# DUF5678 domain-containing protein: minibinder mutants and what they did at the interface

Target, a DUF5678 domain-containing protein from unclassified Betaproteobacteria: MNPAQEAALGRLDASREMFFHEYPNQWIAVNANGTVRAAERFDLLARQPGVDPESFVFAFVRVGARA

Starting binder, a 94-residue helical minibinder: SIKEKMKRLAEKIYELADELEKELEKENPDKKKVWELLIEIKNAAADFSEASGGNPKLLDQATKAVNSFSDPKKLLELAKELKKLVKQEYEKLN

In silico complex, binder last:
């Protein structure tokens, strides 16, 4: 991961609870500026305009009925 | 059948990972082609995980790969490891 992606990962980790409520069971892409993109499938997310693999970190927001 | 679907997905992932490895070994890899291969790998690995009832092994490896797009040396290692993992998963289906 490059420094921009490491900063983006930090934002993702800091906002996990918000992502659980806003984007349950979706793929998300987050950059260091706090831009968030989401989709139910990774290929749909990856092809959205402005989603840049060199500055975004990708994750699935896994939400279950119990821990 | 589910087993046949999983076998076809594993074969697809292996072929895509092999293409990715070959592209990354070029003197000047095409970043657009690398990204498209990663998208296809990720999608097929997600389908494999779903068909297997949630086996995350290939999907987790594909996720590491997409997040390593900017590190060609690391990505090459991940592609080689993915080929090994998918071969192991394929053999379990036989």
């Amino acid at each position: 991961m490059n420094p921009a992606q490491e900063a983006a990962l930090g934002r993702l980790d800091a906002s996990r609870e918000m992502f659980f409520h806003e984007y349950p069971n979706q793929w998300i892409a987050v950059n260091a500026n706090g831009t968030v993109r989401a989709a139910e499938r990774f290929d749909l997310l990856a092809r959205q305009p402005g989603v840049d693999p060199e500055s975004f970190v990708f994750a699935f927001v896994r939400v279950g009925a119990r821990a | 059948s589910i087993k046949e679907k999983m076998k076809r997905l594993a074969e697809k992932i292996y072929e895509l990972a092999d293409e990715l490895e070959k592209e990354l070994e070029k003197e000047n890899p095409d970043k657009k082609k690398v990204w498209e291969l990663l998208i296809e790998i990720k999608n097929a690995a997600a389908d494999f995980s779903e068909a297997s009832g949630g086996n995350p092994k290939l999907l987790d490896q594909a996720t590491k790969a997409v997040n390593s797009f900017s590190d060609p040396k690391k990505l090459l290692e991940l592609a080689k490891e993915l080929k090994k993992l998918v071969k192991q998963e394929y053999e379990k289906l036989n």

The structures and the binding outcomes on this page were all computed; nothing here was tested at the bench.

## The site

The binder sat on a patch of the target with a largely aromatic middle: Trp27, Phe58 and Phe60 on strands, and Phe42 on a helix. Asp43 and Ala46 lay on that same helix. Around them were loop residues, including Pro53 and Glu54, and several charged side chains, among them Arg41 and Arg62. Met1, Asn2 and Gln5 lay near the target's N-terminus.

The starting binder met this patch with its second and third helices and the loop after the third. From helix 2, Trp35 and Ile39 lay against the target's Phe58, Pro53, Asp43 and Ala46, while Lys42 lay against Trp27 and Phe42. From helix 3, Leu59 touched Trp27, Val66 touched Phe42 and Phe58, and Asn67 hydrogen-bonded near Gln5 and Phe58. The loop residues Phe69 and Ser70 reached Pro53, Glu54, Asn2 and Gln5.

Each mutant was built on the parent sequence, meaning the best design up to that point, and was compared with it.

## 1. K31D and L59R

This mutant carried two edits. On helix 2, the binder's Lys31 had formed a salt bridge with target Glu54. On helix 3, the binder's Leu59 had rested against target Trp27.

The pair was predicted to impair binding by a large margin, so the starting design remained the parent sequence. The model did not settle on a reliable placement, and the new contacts could not be read. Both changes were chemically awkward: K31D set a negative charge opposite a negative Glu54, and L59R put a charge where a greasy side chain had met an aromatic ring. Their shares could not be separated.

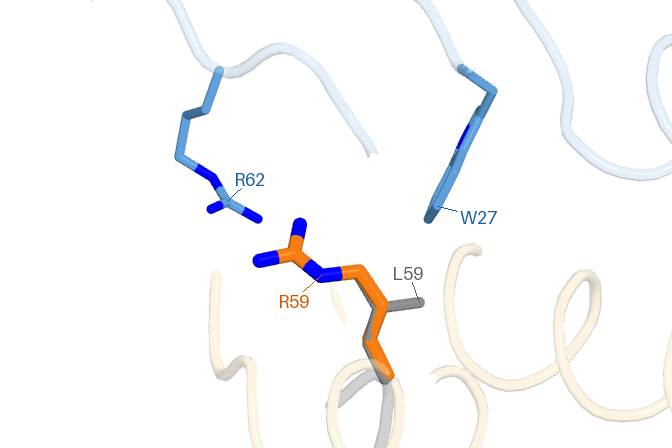
Close-up of L59R laid onto the earlier design's pose, with the old side chain in gray, the new one in orange, and target Trp27 and Arg62 in blue. Here and below, any dashes link polar atoms that lie close in one sampled model; only those that persist from model to model count as bonds in the text.

## 2. A46Q and A65M

Here the edits were A46Q on helix 2 and A65M on helix 3. Neither binder alanine had held a lasting contact with the target.

Computed binding went up, and both edits were carried into a new parent sequence. Gln46 now hydrogen-bonded to target Trp27 and lay against it. Met65 still touched nothing on the target. Elsewhere, the binder's Trp35 gained target Phe42, Asp60 formed a salt bridge with target Arg62, and Asn67 reached target Phe58. The longer, polar Gln46 probably helped by reaching Trp27, though A65M was never tested apart from it.

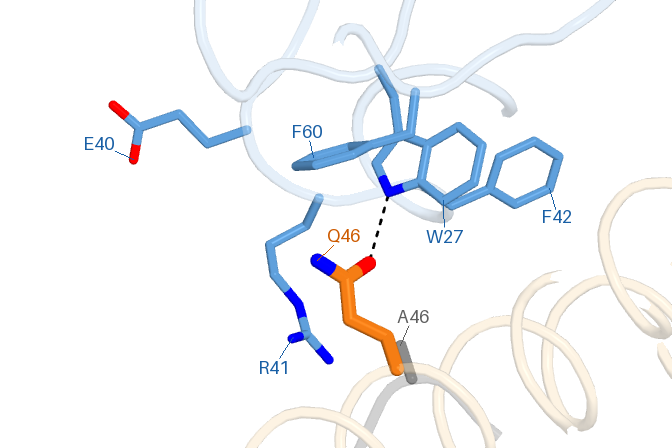
Close-up of A46Q with target Trp27, Glu40, Arg41, Phe42 and Phe60.

## 3. K31F and E50K

Both edits fell on charged residues of helix 2. The binder's Lys31 was paired with target Glu54, and its Glu50 with target Arg41.

The mutant was predicted to impair binding, and the parent sequence stayed as it was. Neither Phe31 nor Lys50 kept a steady contact with the target, and the binder's Asn67 also lost its touch on target Phe58. Two salt bridges had gone at once, and E50K had placed a positive charge near a positive Arg41. That may account for the drop, but the pair does not show which edit mattered more.

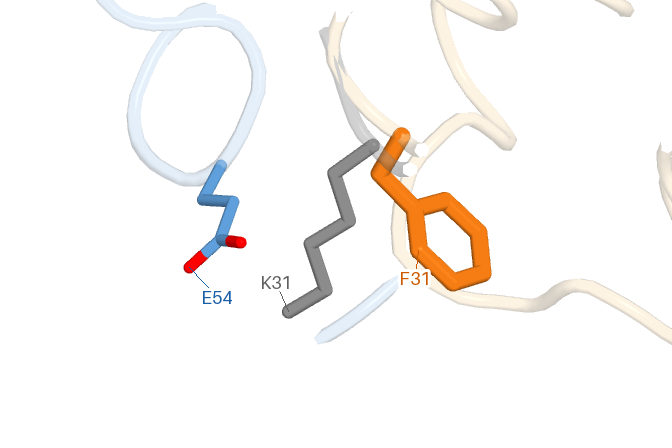
Close-up of K31F with target Glu54.

## 4. I39A and D47N

Ile39, midway along the binder's helix 2, lay against target Phe42, Asp43 and Ala46. Asp47, two turns further on, held a salt bridge with target Arg41. The edits shortened the first and removed the charge of the second.

Computed binding went down sharply, and neither edit was kept. With no dependable pose for the complex, the fate of the individual contacts was unknown. Alanine offers much less greasy surface than isoleucine, and asparagine cannot form a salt bridge, so either loss could have contributed.

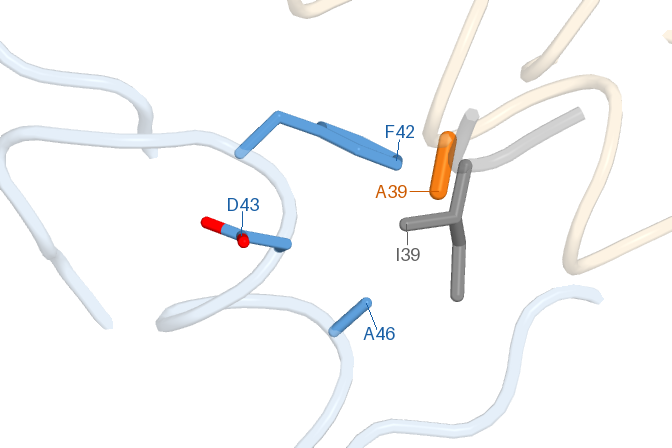
Close-up of I39A with target Phe42, Asp43 and Ala46.

## 5. N43D and V66I

On helix 2, the binder's Asn43 lay against target Asp43. On helix 3, its Val66 touched target Phe42 and Phe58. N43D added a negative charge, and V66I added a little greasy bulk.

This mutant was predicted to impair binding, which left the parent sequence unchanged. The binder's new Asp43 stayed in place beside the target's Asp43, now with two like charges close together. Ile66 kept both of its aromatic neighbors. The charge clash is the more visible suspect, but a poorer fit from the extra bulk of isoleucine was not ruled out.

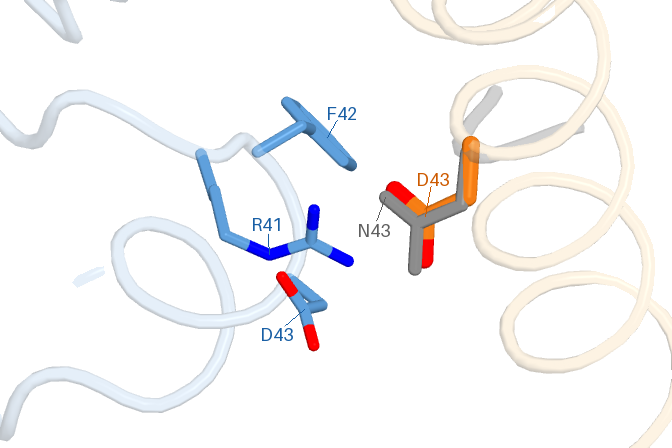
Close-up of N43D with target Arg41, Phe42 and Asp43.

## 6. P56R and T63V

Both edits were on helix 3. The binder's Pro56 made only slight contact with target Arg62, and its Thr63 had a similarly light touch on target Trp27 and Phe58.

Computed binding was about level with the parent sequence, and the edits were not adopted. Val63 settled more firmly against Trp27, as a greasier side chain might. Arg56 lay along Arg62 despite the matching charge. At the same time, the binder's Gln46 and Leu59 lost their contacts with Trp27, while Ser70 gained one with target Glu54. The gains and losses may have offset each other.

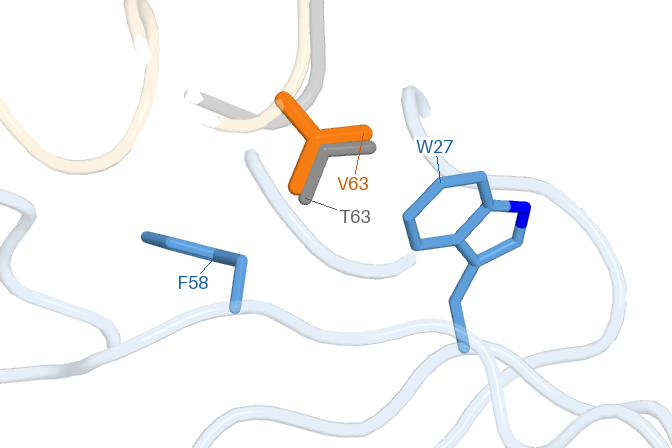
Close-up of T63V with target Trp27 and Phe58.

## 7. A79V

A single edit enlarged Ala79 on the binder's helix 4, a residue with no steady contact to the target.

No real change in binding was predicted, so the alanine stayed. Val79 did not touch the target either. A small greasy residue had replaced a smaller one away from the interface, which fits the flat result.

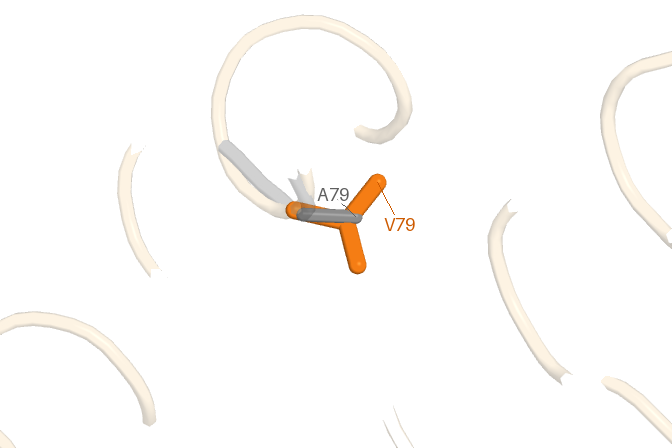
Close-up of A79V, with no target residue near enough to be drawn.

## 8. D18E

Asp18 sat on the binder's helix 1 and made no steady contact with the target. The edit lengthened its side chain and kept its negative charge.

The prediction barely moved, and the parent sequence was retained. Glu18 was also clear of the target. Some contacts shifted elsewhere: the binder's Asn67 exchanged target Val57 for Met1, and Gln46 no longer lay against target Trp27. Nothing in the contacts ties these shifts to position 18.

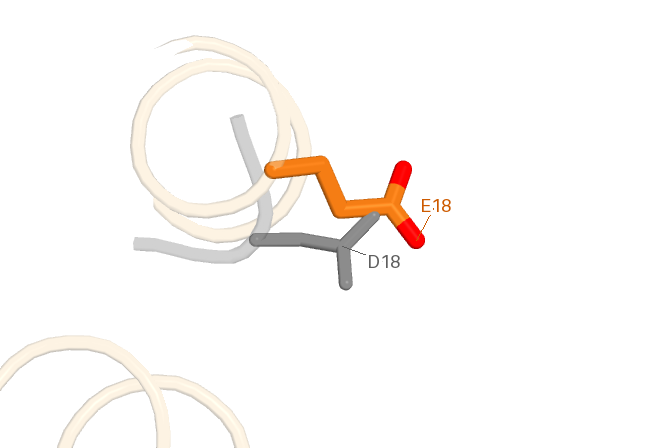
Close-up of D18E, with no target residue near enough to be drawn.

## 9. N67D and F69L

Asn67, near the end of the binder's helix 3, was among its best-connected residues. Its backbone hydrogen-bonded to target Gln5, its side chain hydrogen-bonded to the backbone of target Phe58, and it lay against Val57 and Phe58. Phe69, in the following loop, covered target Pro53 and Glu54. The edits gave Asn67 a charge and made Phe69 smaller and non-aromatic.

The mutant was predicted to impair binding severely, and both original residues stayed. No trustworthy pose emerged from which to read new contacts. Asparagine can both donate and accept hydrogen bonds through its side chain, whereas a charged aspartate can only accept, so N67D may have upset the pairing with Phe58. The loss of the aromatic ring at position 69 was a second possible cause.

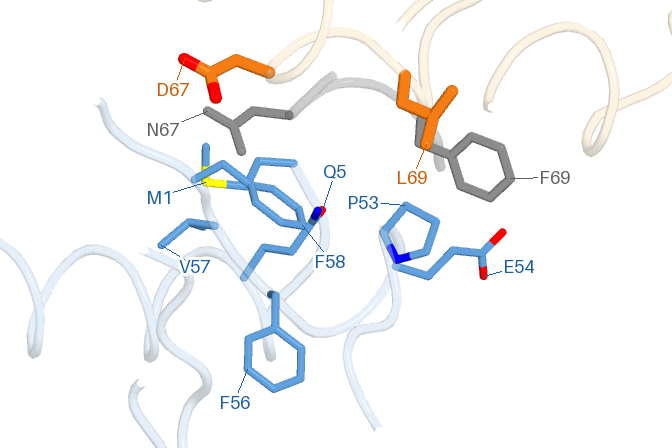
Close-up of N67D and F69L with target Met1, Gln5, Pro53, Glu54, Phe56, Val57 and Phe58.

## 10. I39T

Position 39 came up again, this time alone. The binder's Ile39 still lay against target Phe42, Asp43 and Ala46, and the edit replaced it with a smaller, partly polar threonine.

Computed binding went down by a large margin, so isoleucine was retained. Again the model gave no pose firm enough to show what Thr39 touched. As the only edit present, I39T tied the loss to this position. Threonine brings less greasy surface to Phe42 and Ala46, which is the likely reason.

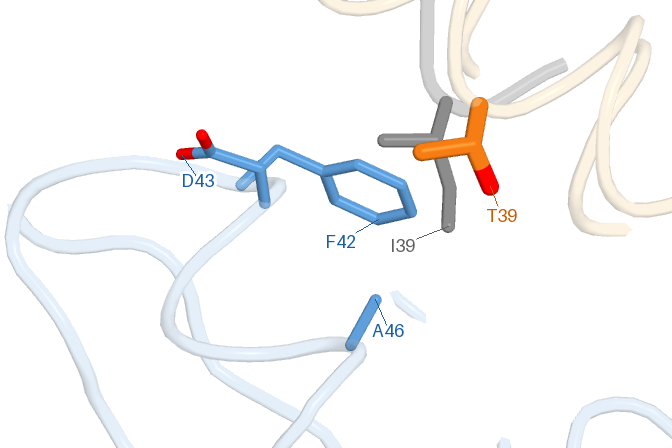
Close-up of I39T with target Phe42, Asp43 and Ala46.

## 11. D60L and D71F

The binder's Asp60, on helix 3, formed a salt bridge with target Arg62. Its Asp71, in the loop beyond, came only lightly near target Met1. Both edits replaced an acid with a greasy residue.

Binding was predicted to hold about steady, and neither edit was carried forward. Leu60 lost the salt bridge and found no steady partner, while Phe71 lay against target Met1 and Asn2. The binder's Asn67 lost Val57, and Ser70 lost its hydrogen bond to Gln5. New greasy contact near Met1 may have made up for the missing charge pair.

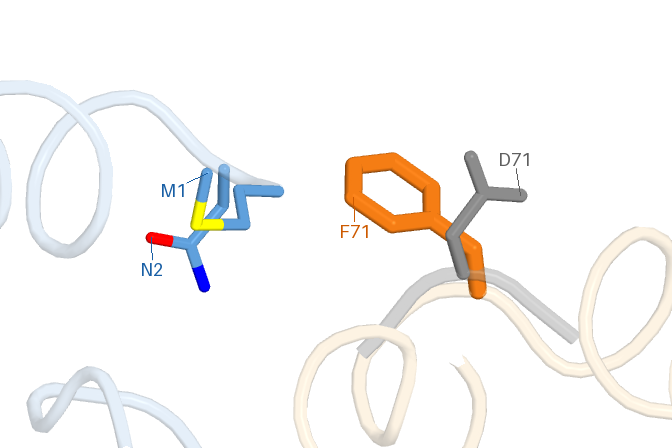
Close-up of D71F with target Met1 and Asn2.

## 12. E50Q and F69R

E50Q took the charge from a helix 2 residue that had formed a salt bridge with target Arg41. F69R replaced the loop aromatic that covered target Pro53 and Glu54 with a long, positively charged side chain.

The mutant was predicted to impair binding by a wide margin, and the parent sequence stood. Its pose was too uncertain to show whether Arg69 ever met Glu54. Glutamine could no longer pair by charge with Arg41, and arginine is a poor match for the greasy surface of Pro53. Either may have contributed.

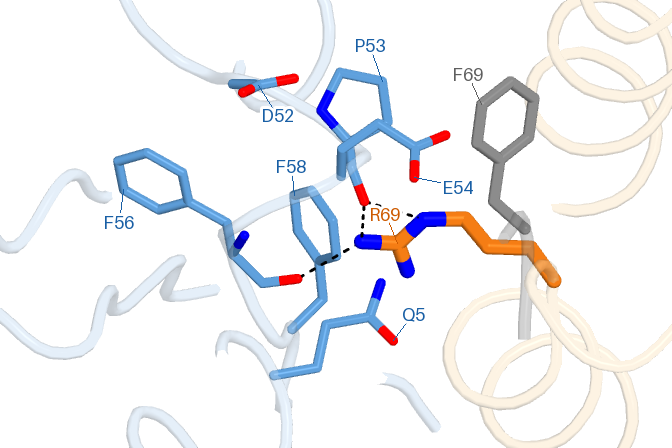
Close-up of F69R with target Gln5, Asp52, Pro53, Glu54, Phe56 and Phe58.

## 13. D47E and S70Y

In the binder, Asp47 on helix 2 formed a salt bridge with target Arg41, and Ser70 in the loop hydrogen-bonded to target Asn2 and Gln5. D47E kept the charge on a longer side chain; S70Y replaced a very small residue with a large aromatic one.

Computed binding fell steeply, and neither edit was accepted. The complex was not modelled with enough certainty to give new contacts. Since D47E preserved the charge, the bulk of Tyr70 beside Asn2 and Gln5 is a reasonable suspect, but the two edits were not separated.

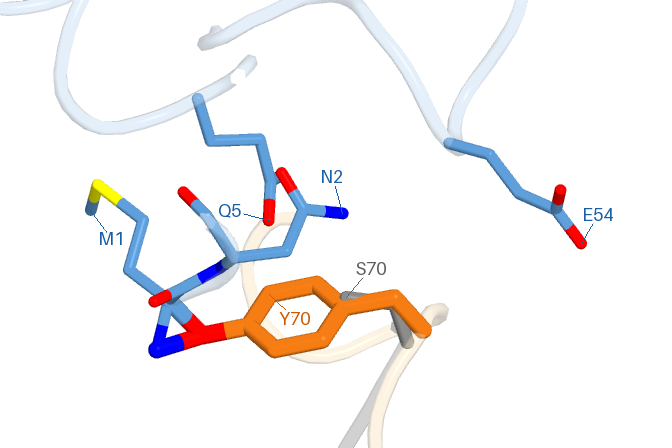
Close-up of S70Y with target Met1, Asn2, Gln5 and Glu54.

## 14. K26E

Lys26 lay in a binder loop ahead of helix 2, without a steady target contact. The edit reversed its charge.

Predicted binding was essentially unchanged, so the lysine remained. Glu26 made no steady contact either. The binder's Asp60 lost its salt bridge with target Arg62, and Asn67 lost Val57, yet the prediction did not suffer noticeably. The contacts do not explain how position 26 would have caused those shifts.

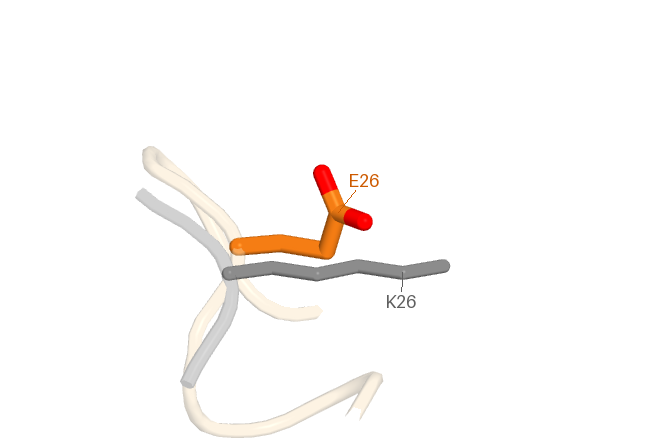
Close-up of K26E, with no target residue near enough to be drawn.

## 15. W35F and Q46W

This mutant rearranged the aromatic surface of the binder's helix 2. Trp35 had covered target Phe42, Ala46, Pro53 and Phe58, and Gln46 had hydrogen-bonded to target Trp27 while lying against it.

The outcome was about even with the parent sequence, which was kept. Phe35 held on to Ala46 and Pro53 but lost both aromatic partners. Trp46 lay against Trp27 and Phe60. Asp60's salt bridge with Arg62 disappeared, and Ser70 gained target Glu54. Aromatic surface lost at position 35 may have been balanced by that gained at 46.

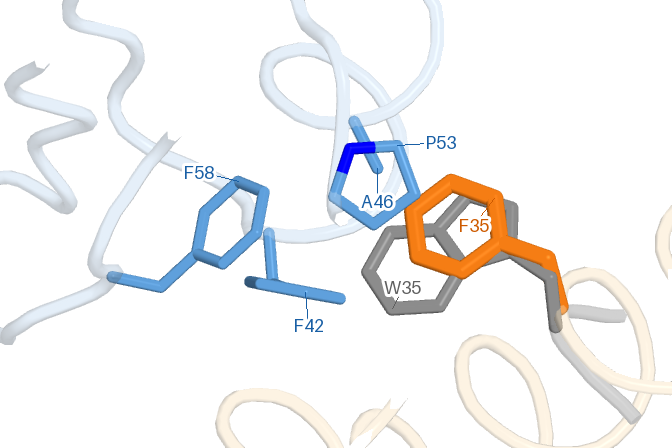
Close-up of W35F with target Phe42, Ala46, Pro53 and Phe58.

## 16. K42A

Lys42, on the binder's helix 2, lay against target Trp27 and Phe42. This single edit cut its long, charged side chain back to a methyl group.

K42A was predicted to improve binding by a large margin, and it joined A46Q and A65M in a new parent sequence. Ala42 still touched both target aromatics. Next to it, the binder's Asn43 now hydrogen-bonded through its backbone to target Arg41 and through its side chain to the backbone of target Phe42. Lys31's salt bridge with Glu54 was lost, as was Gln46's packing against Trp27. A small, uncharged residue probably suited this aromatic spot better than lysine and may have let the helix sit closer.

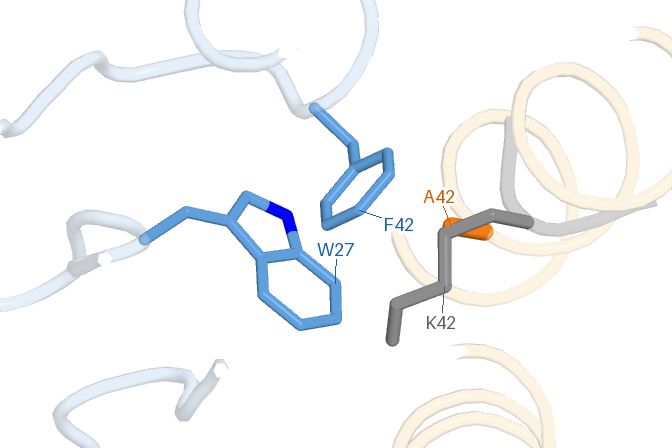
Close-up of K42A with target Trp27 and Phe42.

## 17. F69L

F69L returned as a lone edit, now on the K42A background. The binder's Phe69 lay against target Pro53 and Glu54.

Computed binding hardly changed, and phenylalanine was kept. Leu69 still covered Pro53 but let go of Glu54. The binder's Lys31 regained its salt bridge with Glu54, and Ser70 also touched that residue. Leucine is greasy enough to sit on proline, which may be why the ring could be spared.

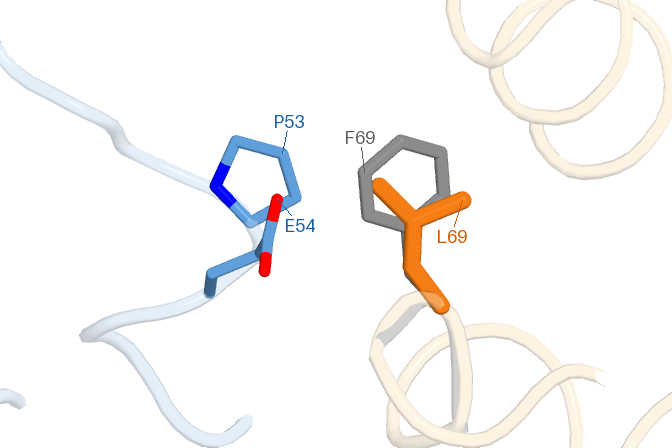
Close-up of F69L with target Pro53 and Glu54.

## 18. A42G and N43D

Two neighbors on the binder's helix 2 were edited together. Ala42 touched target Trp27 and Phe42. Asn43 contacted target Arg41 and Asp43 and hydrogen-bonded to the backbones of Phe42 and Asp43 and to the Asp43 side chain.

The prediction stayed about where it was, and the parent sequence was not replaced. Gly42 kept only a faint touch on the two aromatics. The binder's Asp43 retained its backbone hydrogen bond to Arg41 and its side-chain bonds to the target backbone, but it sat close to the like charge of target Asp43. Thr63 also lost Trp27. The surviving hydrogen bonds may have offset the repulsion.

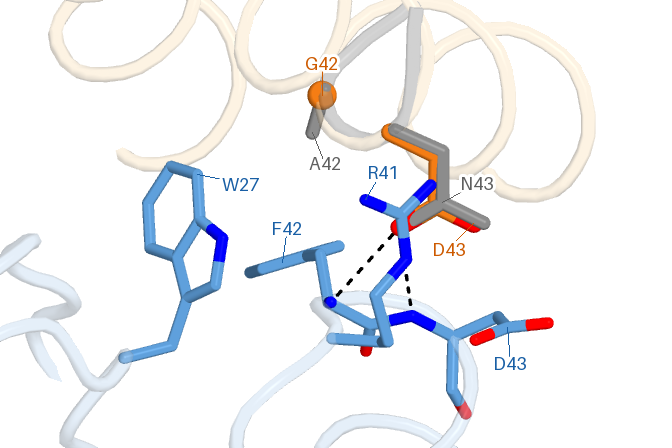
Close-up of N43D and A42G with target Trp27, Arg41, Phe42 and Asp43.

## 19. G54A

Gly54 lay in the binder's loop before helix 3, just grazing target Arg66. The edit added a single methyl group.

No meaningful difference in binding was predicted, and the glycine stayed. Ala54 had no steady contact with the target. The original touch was so slight that losing it probably cost little.

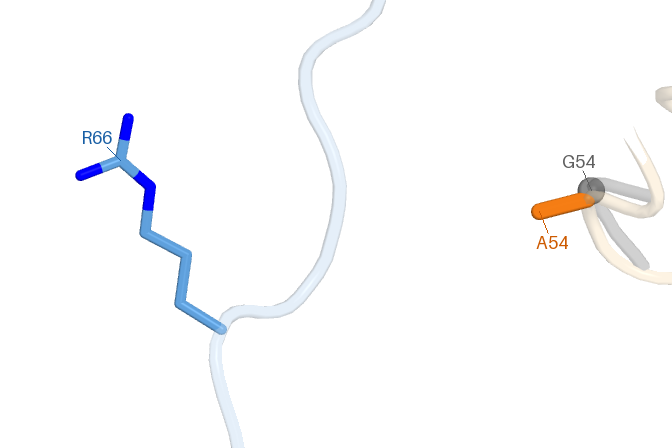
Close-up of G54A with target Arg66.

## Final sequence

The best design overall was the parent sequence set by K42A. It differed from the starting binder by A46Q, A65M and K42A, and its computed binding was far better than the start's.

Final binder: SIKEKMKRLAEKIYELADELEKELEKENPDKKKVWELLIEIANAAQDFSEASGGNPKLLDQATKMVNSFSDPKKLLELAKELKKLVKQEYEKLN

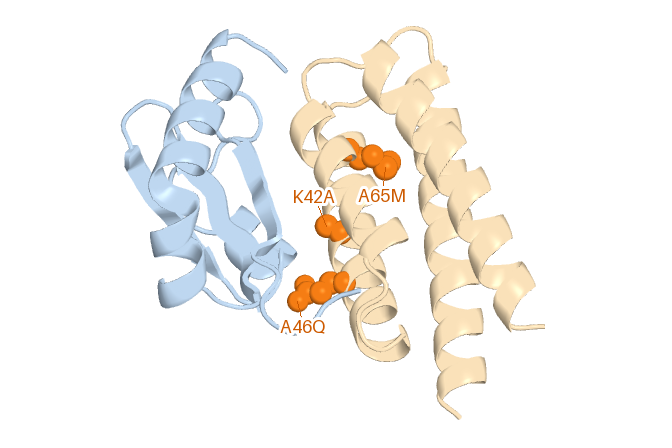
The whole final complex, with the target in pale blue, the binder in pale orange, and the side chains that differ from the start as orange spheres.

## What this target wants from a binder

The predictions favored a greasy, closely fitted helix 2 against the target's aromatic patch. Binder position 39 was the clearest case: it needed a full-sized greasy side chain against target Phe42 and Ala46, and threonine alone was enough to cause a large predicted loss. Position 42 favored a small, uncharged residue between Trp27 and Phe42. Alanine was far better than lysine there, and glycine was tolerated alongside N43D.

Position 46 suited a side chain long enough to reach Trp27. Glutamine arrived with a predicted gain, shared with A65M, and tryptophan held level when paired with W35F. At position 43, asparagine was the safer choice beside target Asp43. Aspartate accompanied a loss in one background and no change in another.

On helix 3, asparagine at position 67 appeared important. N67D with F69L was predicted to be far worse, while F69L alone, in a later background, was nearly neutral. That points toward position 67 without proving it. Leu59 and Val66 supplied greasy contact to the aromatics, and the mutants that changed them lost ground, though always with a second edit present.

At position 69, a greasy residue over Pro53 was enough; arginine appeared only in a poor pair. The acids at 47 and 50 faced Arg41 and are sensible to keep, but neither was tested alone. The salt bridges from Lys31 to Glu54 and from Asp60 to Arg62 looked expendable, since each vanished in mutants whose predicted binding held or rose.

The main things to avoid were trimming Ile39, burying a long charged chain between Trp27 and Phe42, and, more tentatively, placing like charges against Glu54, Asp43 or Arg41.